The target is an HTH cro/C1-type domain-containing protein from unclassified Phenylobacterium: MTQDPIDVVIGEAVRARRIEIGVSQNALAKALGLSFQQIQKYELGGNRIATSRLIHIARVLQCKITDFIPEDDR

The starting binder is a nanobody: QVQLVESGGGLVQAGGSLRLSCAASERISDRWTIGWFRQAPGKEREFVAAILLLIRLTDYADSVKGRFTISRDNNKNTISLQMNSLKPEDTAVYYCAAYRNLNGDWRESRFDHWGQGTQVTVSS

This is the structural model for those sequences.
């Protein structure tokens, strides 16, 4: 339904980190036990990412959850 | 071009264990996908296990889950397949294969570097 600007920023940060380390959306999805489509939606801000899921994403992408959070909210 | 050489095959009794090794002629960076495939006589070559070390992604064929473990040795030029609780149906030539991509795809057609294979025979 309505995209929250914060979800968009977080999704963009996840995508940026994934591209930085060179991992495909398919590989990220497999590592998390999620569908390819769910990863696509997360990265576009189309689905809200639960905090626990975001922590798992950070672990897979070898970074900290705060790397996905807007600077003002860290 | 990367050369792959398998070792560690042999004859083992059902219920036993073997550890296969795949040595590369060059250092394999974390940006490679490495897999093990196997081919029994008269059958098509089938996927066994794969590893993508950069994000610690491993995957296994259903028939070997819980019994086989793929890992990279500390020297980083060797990928190992620990095979436990071996069954006669695990009898096959085992191949190490690799390709340079992080896409999480284990289809045989993606792999463009192959070893010569090592025979594993599990007797009942």
């Amino acid at each position: 339904m309505t995209q929250d600007p914060i979800d968009v920023v977080i999704g963009e940060a996840v995508r940026a980190r994934r591209i930085e380390i060179g991992v495909s959306q398919n590989a990220l999805a497999k590592a998390l036990g999620l569908s390819f489509q769910q990863i696509q939606k997360y990265e576009l801000g189309g689905n809200r990412i639960a905090t626990s899921r975001l922590i798992h994403i950070a672990r897979v992408l070898q970074c900290k959850i705060t790397d996905f959070i807007p600077e003002d909210d860290r | 071009q990367v050369q792959l050489v398998e070792s560690g095959g042999g004859l083992v009794q059902a219920g036993g264990s073997l550890r296969l090794s795949c040595a590369a002629s060059e250092r394999i960076s974390d940006r490679w996908t490495i897999g093990w495939f196997r081919q029994a006589p008269g059958k098509e070559r089938e996927f066994v296990a794969a590893i993508l070390l950069l994000i610690r992604l491993t995957d296994y064929a259903d028939s070997v889950k819980g019994r086989f473990t793929i890992s990279r040795d500390n020297n980083k030029n060797t990928i190992s397949l620990q095979m436990n609780s071996l069954k006669p149906e695990d009898t096959a030539v085992y191949y190490c294969a690799a390709y340079r991509n992080l896409n999480g795809d284990w289809r045989e057609s993606r792999f463009d570097h192959w070893g010569q294979g090592t025979q594993v025979t599990v007797s009942s």

The site on the target comprises helical residues Ile21, Asn26, Ala27, Lys30, Ala31 and Val60, and loop residues Gly22, Val23, Ser24 and Gln62. The nanobody meets it with three loops, CDR1, CDR2 and CDR3. Numbering runs sequentially along each chain and follows no antibody scheme.

All structures and binding outcomes here are computed, and none is measured. Each design is compared with the parent sequence, the best one so far.

## Design 1

What happens when the binder changes Leu54 to Gln in CDR2 and Leu102 to Val in CDR3?

Result: The design is predicted to bind more weakly. In the parent sequence, Leu54 rests against target Ile21, and Leu102 against target Gly22 and Val23. Both substitutions reduce hydrophobic surface, but the variant has no reliable placement on the target, so the cause is unclear.

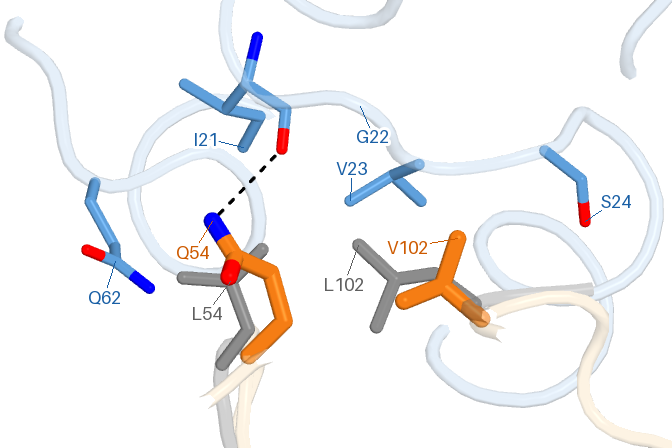
Leu102 to Val and Leu54 to Gln near target Ile21, Val23, Ser24 and Gln62, with old side chains gray, new ones orange and target residues blue. The close-ups each come from a single predicted structure, whose polar contacts are dashed; the text goes by what most predictions agree on, which may be fewer bonds.

## Design 2

How does the binder fare with Leu57 to His in CDR2, plus Asn103 to Tyr and Asp105 to Met in CDR3?

Result: It ranks lower. Leu57 originally packs against target Lys30 and Ala31, the Asn103 backbone hydrogen-bonds to target Ser24 and Asn26, and Asp105 only grazes that asparagine. The new contacts are uncertain, though polar histidine may be a poorer partner for alanine and the lysine's hydrocarbon stem.

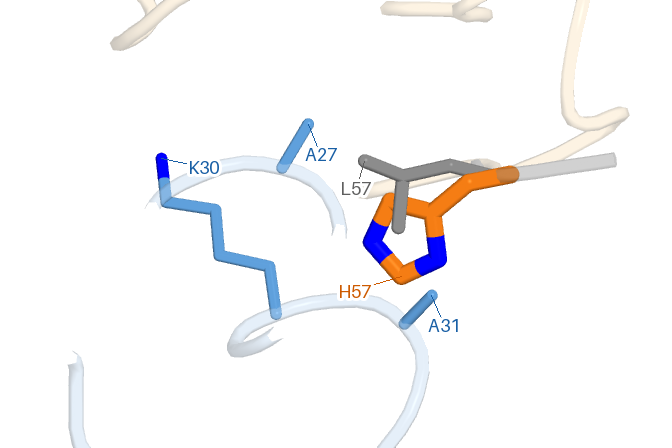
Leu57 to His, overlaid on the parent pose, beside target Ala27, Lys30 and Ala31.

## Design 3

What about Leu57 to Glu, Leu102 to Ile and Asp105 to Ser?

Result: Predicted affinity decreases, and the starting nanobody remains the parent sequence. Glutamate could in principle pair with target Lys30, but no dependable complex emerges to support that. Losing the nonpolar contact of Leu57 may matter, as may reshaping the side chain beside target Val23.

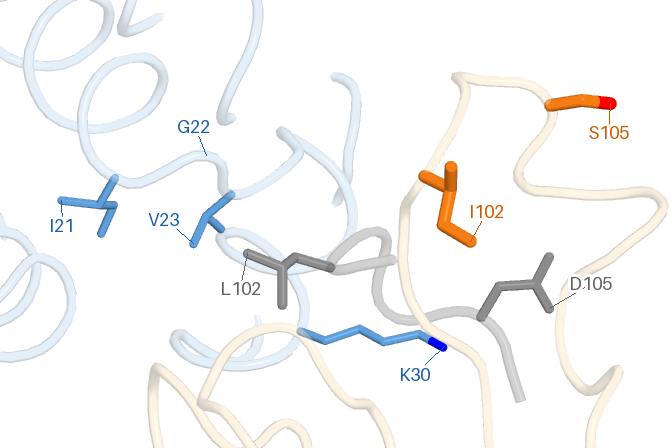
Leu102 to Ile and Asp105 to Ser, overlaid on the parent pose, with target Ile21, Gly22, Val23 and Lys30.

## Design 4

What follows from Leu52 to Met and Leu57 to Phe in CDR2, together with Leu102 to Val?

Result: This design is predicted to bind more tightly and becomes the parent sequence. Met52 packs against target Ala27, which leucine hardly reached, and Phe57 keeps the contact with target Lys30 and Ala31. Val102 gives up target Gly22 but retains Val23 and the backbone hydrogen bonds to Ser24. Elsewhere, binder Trp106 gains packing on target Lys30, while binder Ile55 loses target Val23.

Flexible methionine and a broad aromatic ring plausibly cover the helix better, although no substitution can be credited alone.

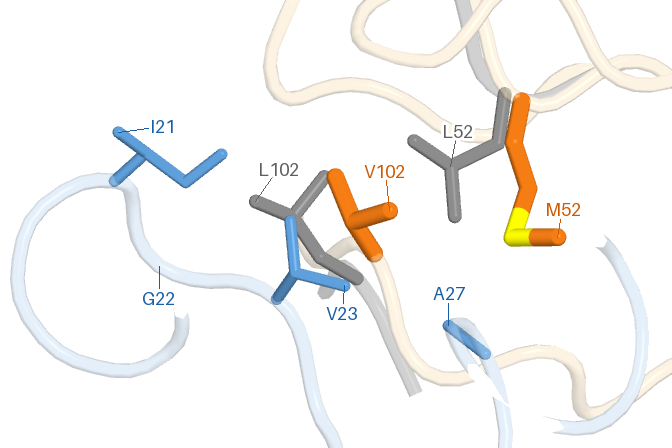
Leu102 to Val and Leu52 to Met with target Ile21, Gly22, Val23 and Ala27.

## Design 5

What is the effect of Arg31 to Phe in CDR1, with Leu54 to Thr and Asp59 to Ile in CDR2?

Result: The combination is computed to be strongly unfavorable, with no clear binding geometry. Arg31 donates a hydrogen bond to the backbone of target Ile21, which a phenyl ring cannot do. Threonine may also fall short of that isoleucine, where Leu54 packs. Asp59 had only a glancing contact with target Lys30.

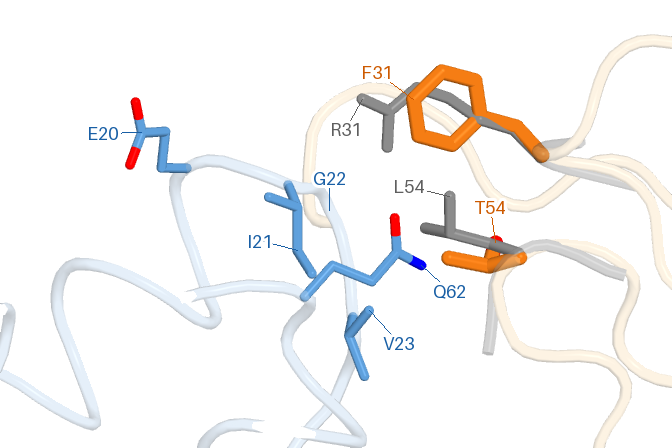
Leu54 to Thr and Arg31 to Phe, overlaid on the parent pose, near target Glu20, Ile21 and Gln62.

## Design 6

How do Phe57 to Leu and Asn103 to Asp compare with the parent sequence?

Result: The pair ranks far lower. Leucine removes the ring from target Lys30 and Ala31, and aspartate adds a charge where the binder backbone bonds to target Ser24 and Asn26. Either could be costly, but the variant's contacts are unresolved.

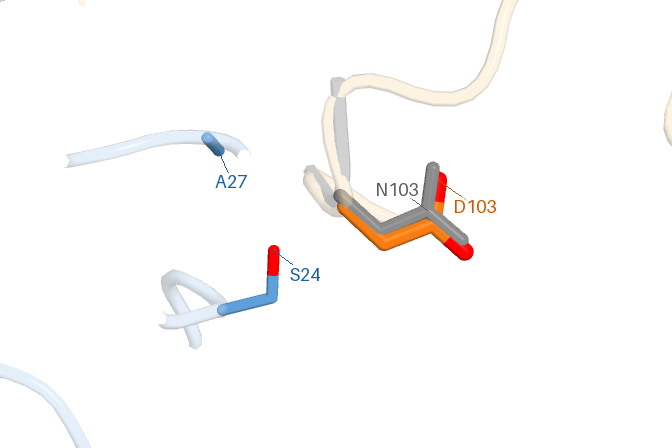
Asn103 to Asp beside target Ser24 and Ala27.

## Design 7

What if Phe57 to Leu comes with Val102 to Leu and Gly104 to Leu?

Result: Predicted affinity decreases sharply, and no trustworthy pose is found. Two substitutions restore starting residues, and the third replaces a CDR3 glycine whose backbone bonds to target Asn26. Glycine permits close approaches and unusual backbone angles, so leucine may crowd or distort the loop.

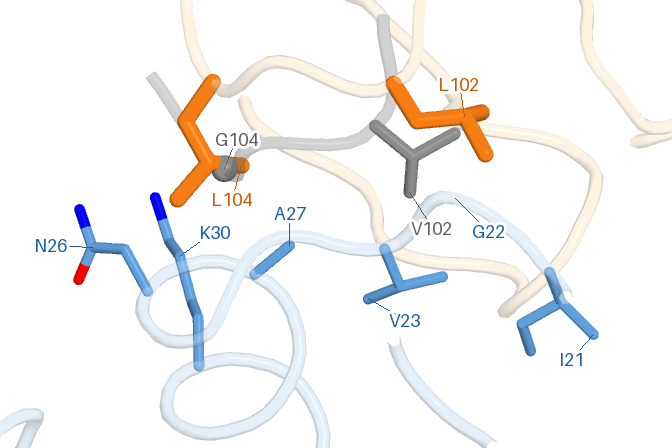
Val102 to Leu and Gly104 to Leu with target Val23, Asn26, Ala27 and Lys30.

## Design 8

How does the binder respond to Ile55 to Trp, Gly104 to Leu and Asp105 to His?

Result: It is predicted to bind much worse. Ile55 sits against target Ala27 and Val60, where tryptophan may be too bulky, and the other substitutions add volume near target Asn26. Without a settled complex, crowding remains an inference.

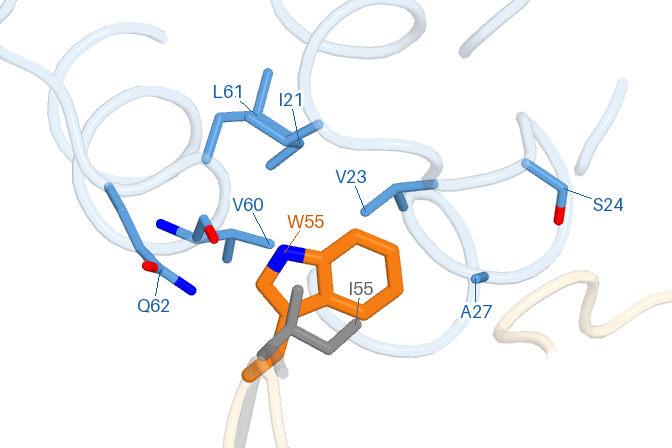
Ile55 to Trp, overlaid on the parent pose, among target Val23, Ala27, Val60 and Gln62.

## Design 9

What do Arg31 to Gln and Leu54 to Gln do together?

Result: Predicted affinity increases, and both substitutions are carried forward. Gln31 preserves the hydrogen bond to the backbone of target Ile21, so that bond needs no positive charge. Gln54 keeps its backbone bond to target Gln62 and packs on Val23 as well as Ile21. Binder Ile55 trades target Ala27 for Val23, while backbone bonds from Asn103 to target Ser24 and from Gly104 to target Asn26 disappear.

Fuller coverage of Val23 may outweigh those losses, since glutamine's methylene groups can pack despite its polar tip. Gln54 and Val102 ranked lower together in Design 1, which suggests that their value depends on the surrounding residues.

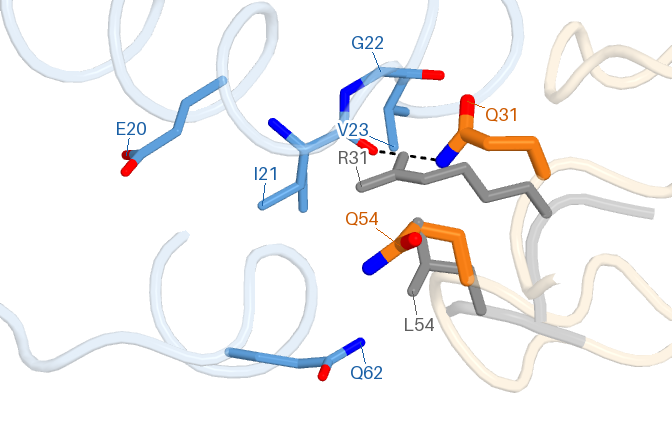
Leu54 to Gln and Arg31 to Gln near target Ile21, Val23 and Gln62.

## Design 10

Where do Gln31 to Thr and Gly104 to Ile leave the design?

Result: It ranks far lower and cannot be placed with confidence. Threonine may be too short to reach the backbone of target Ile21. Gly104 lies just within reach of target Asn26, Ala27 and Lys30, possibly leaving no room for isoleucine.

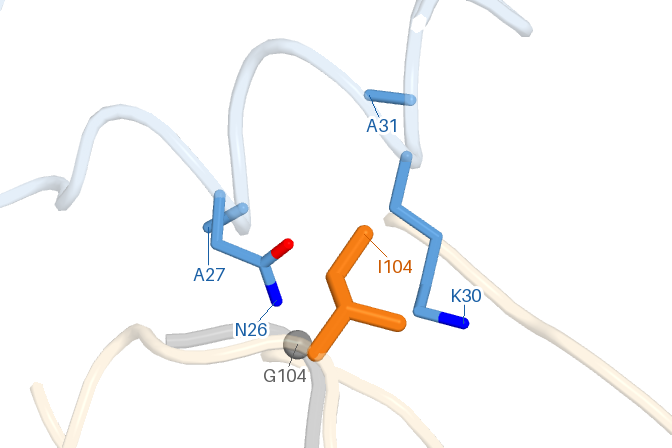
Gly104 to Ile, overlaid on the parent pose, facing target Asn26, Ala27, Lys30 and Ala31.

## Design 11

What comes of Phe57 to Val, Val102 to Leu and Gly104 to Arg?

Result: The variant is predicted to bind much more weakly. Valine offers target Lys30 and Ala31 less surface, leucine alters the fit at target Val23, and arginine brings bulk and like charge near the lysine. These are possible causes only, as the bound arrangement is uncertain.

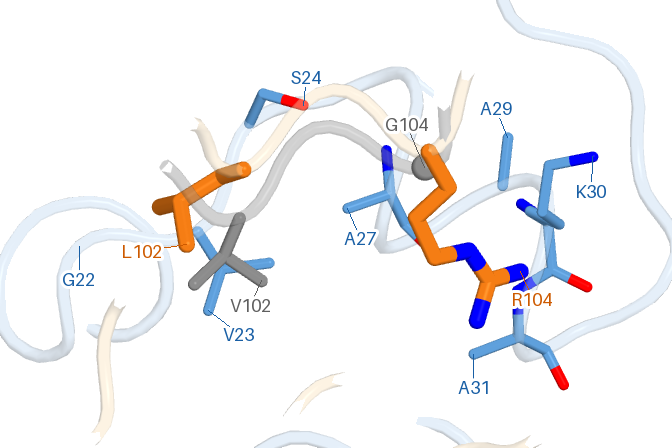
Val102 to Leu and Gly104 to Arg, overlaid on the parent pose, with target Val23, Ser24, Ala27 and Lys30.

## Design 12

How do Phe57 to Trp and Val102 to Pro affect the prediction?

Result: They are computed to be highly unfavorable, and no convincing complex forms. Val102 uses its backbone to hydrogen-bond with target Ser24. Proline lacks an amide hydrogen and restricts the chain, so it could disrupt that pairing. Tryptophan may also overfill the space at target Lys30 and Ala31.

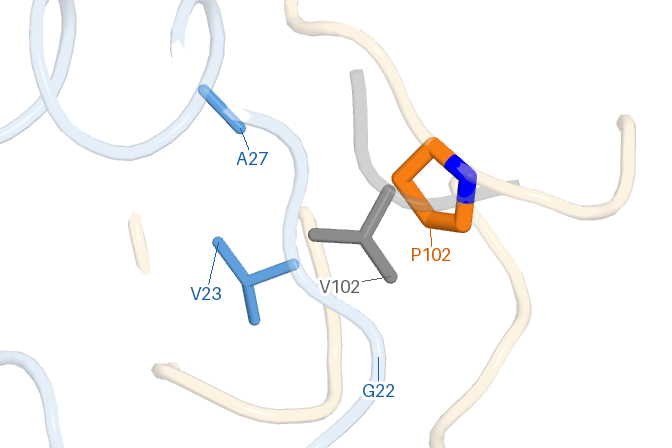
Val102 to Pro, overlaid on the parent pose, near target Gly22, Val23 and Ala27.

## Design 13

What happens with Ile55 to Val and Asn103 to Gly?

Result: Predicted affinity decreases greatly, leaving the new contacts undefined. Valine takes a carbon from the side chain touching target Val23 and Val60. Glycine could still make the backbone bond from position 103 to target Asn26, but its flexibility may loosen the loop.

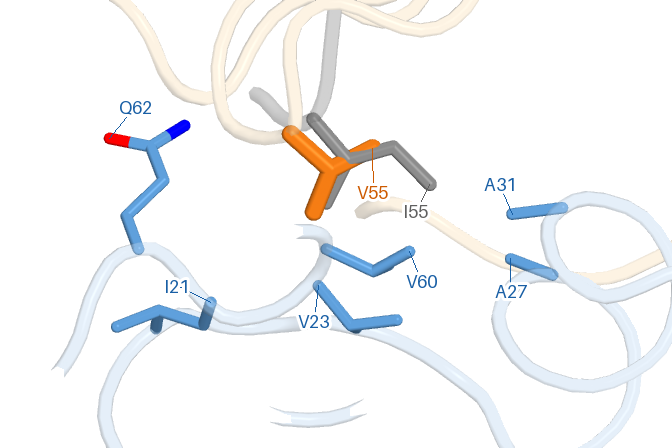
Ile55 to Val among target Ile21, Val23, Ala27 and Val60.

## Design 14

How does a design with Met52 to Trp and Val102 to Leu rank?

Result: It ranks far below the parent sequence. A rigid indole may not fit where methionine lies against target Ala27, and leucine lengthens the side chain at target Val23. No reliable structure separates these effects.

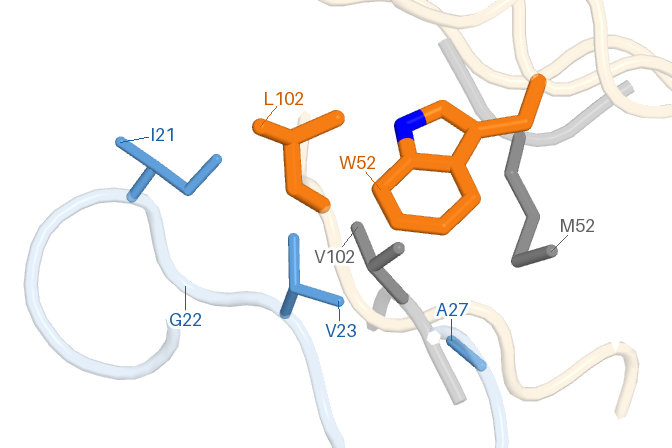
Val102 to Leu and Met52 to Trp with target Ile21, Gly22, Val23 and Ala27.

## Design 15

What if Gln54 to Leu and Val102 to Leu restore two starting residues?

Result: The design is predicted to bind far worse. Both positions keep their backbone hydrogen bonds, and Leu54 still touches target Ile21. However, neither leucine packs on target Val23, and binder Ile55 loses that contact too. This points to burial of Val23 as important, with those hydrogen bonds apparently unable to compensate.

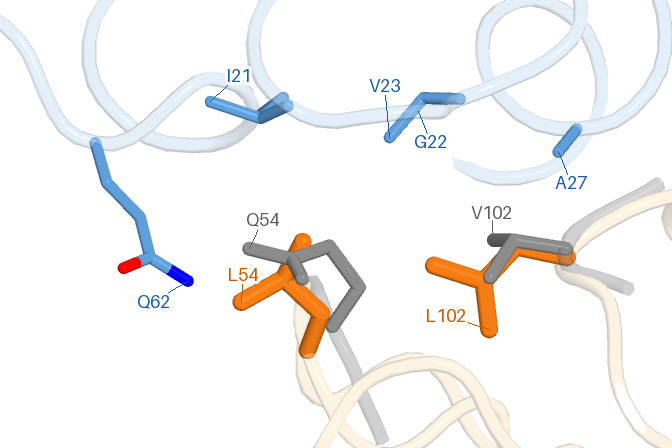
Val102 to Leu and Gln54 to Leu around target Ile21, Val23 and Gln62.

## Design 16

What is the outcome of Tyr99 to Ile and Arg110 to Ser, both in CDR3?

Result: The design ranks higher and becomes the parent sequence. Neither position touches the target consistently before or after, yet binder Gly104 regains its backbone hydrogen bond to target Asn26. The loop's shape may shift, but direct contacts at the substituted positions do not explain the gain.

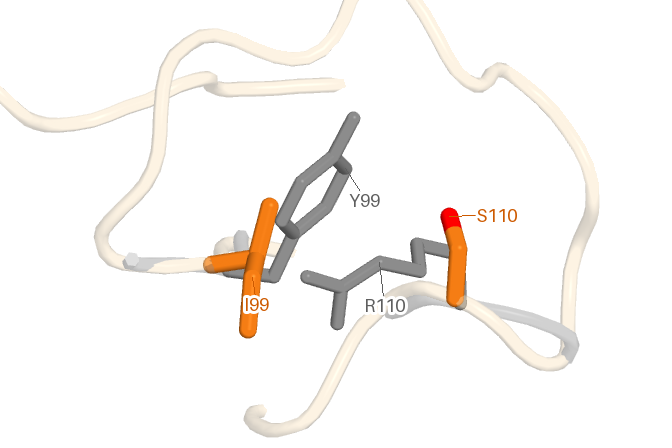
Tyr99 to Ile and Arg110 to Ser, with no target residue near enough to draw.

## Design 17

What do Gln31 to Asp and Asp59 to Glu bring?

Result: The variant is predicted to bind much more weakly, with no well-defined pose. Charged aspartate cannot donate a hydrogen bond to the backbone carbonyl of target Ile21, a plausible cost. Glutamate lengthens a side chain that only brushed target Lys30, and its separate effect is unknown.

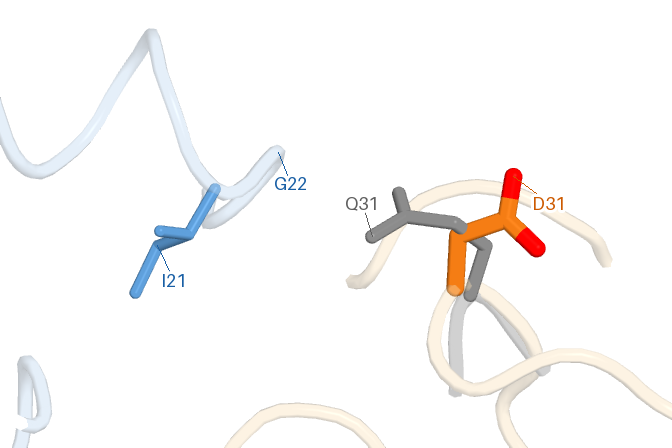
Gln31 to Asp beside target Ile21 and Gly22.

## Design 18

How does the interface take Met52 to Ala and Phe57 to Tyr?

Result: This pair is computed to be very unfavorable. Alanine probably cannot reach target Ala27 as methionine does, and tyrosine adds a hydroxyl that may lack a partner near target Lys30 and Ala31. The modelled complex is too uncertain to confirm either idea.

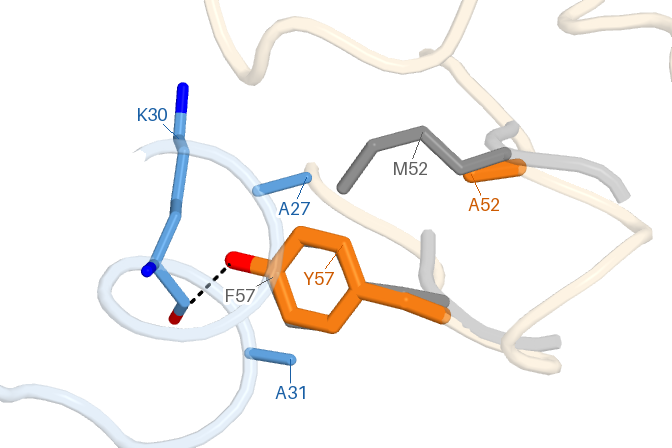
Phe57 to Tyr and Met52 to Ala facing target Ala27, Lys30 and Ala31.

## Design 19

What about Met52 to His and Phe57 to Leu at the same positions?

Result: Predicted affinity decreases steeply, and the parent sequence stands. Histidine puts a polar ring by the methyl group of target Ala27, while leucine offers target Lys30 and Ala31 a smaller surface. Poorer helix packing is a reasonable guess, though the new contacts cannot be established.

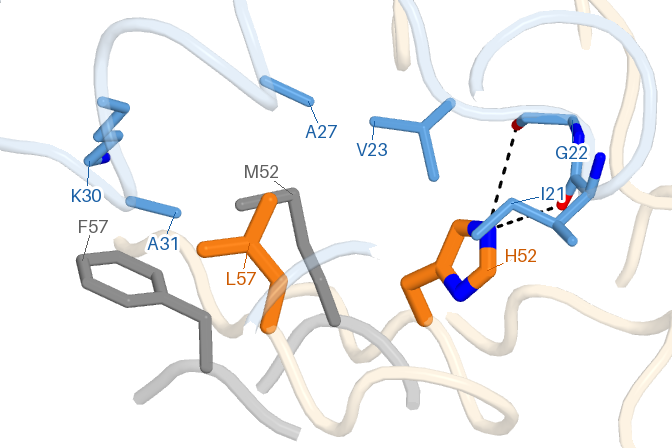
Phe57 to Leu and Met52 to His with target Val23, Ala27, Lys30 and Ala31.

## What the predictions favor

The best overall is Design 16: QVQLVESGGGLVQAGGSLRLSCAASERISDQWTIGWFRQAPGKEREFVAAIMLQIRFTDYADSVKGRFTISRDNNKNTISLQMNSLKPEDTAVYYCAAIRNVNGDWRESSFDHWGQGTQVTVSS

It carries Arg31 to Gln, Leu52 to Met, Leu54 to Gln, Leu57 to Phe, Tyr99 to Ile, Leu102 to Val and Arg110 to Ser. It ranks far higher than the start, and its predicted interface is moderately confident.

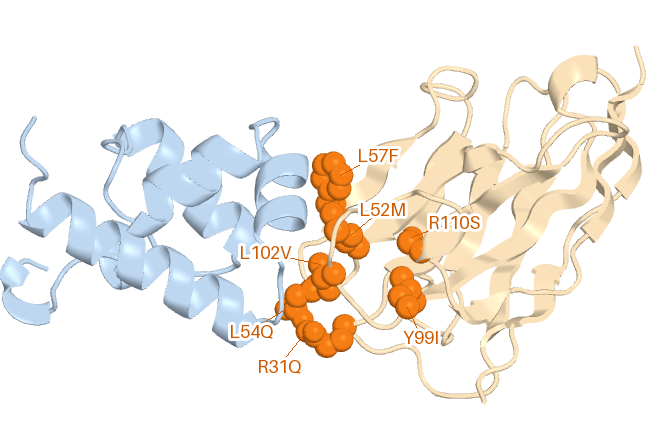
The whole final complex, with the target pale blue, the binder pale orange and side chains that differ from the start as orange spheres.

Because substitutions always come in groups, preferences at single positions are inferences. The predictions favor surrounding target Val23 with medium-sized side chains, here binder Gln54, Ile55 and Val102. Along the neighboring helix, they favor flexible, nonpolar Met52 on target Ala27, aromatic Phe57 on target Lys30 and Ala31, and Trp106 on the same lysine.

For polar contacts, they favor a long hydrogen-bond donor at binder position 31 for the backbone of target Ile21. The other bonds come from the binder's backbone: Gln54 to target Gln62, Val102 to target Ser24, and Asn103 and Gly104 to target Asn26. Binder Ile99 and Ser110 may support that arrangement indirectly.

In the combinations tried, the predictions disfavor bulky residues at binder position 104, proline or a return to leucine at 102, and Phe, Thr or Asp at 31. They also argue against resizing Ile55 or replacing Met52, Phe57 or Asn103.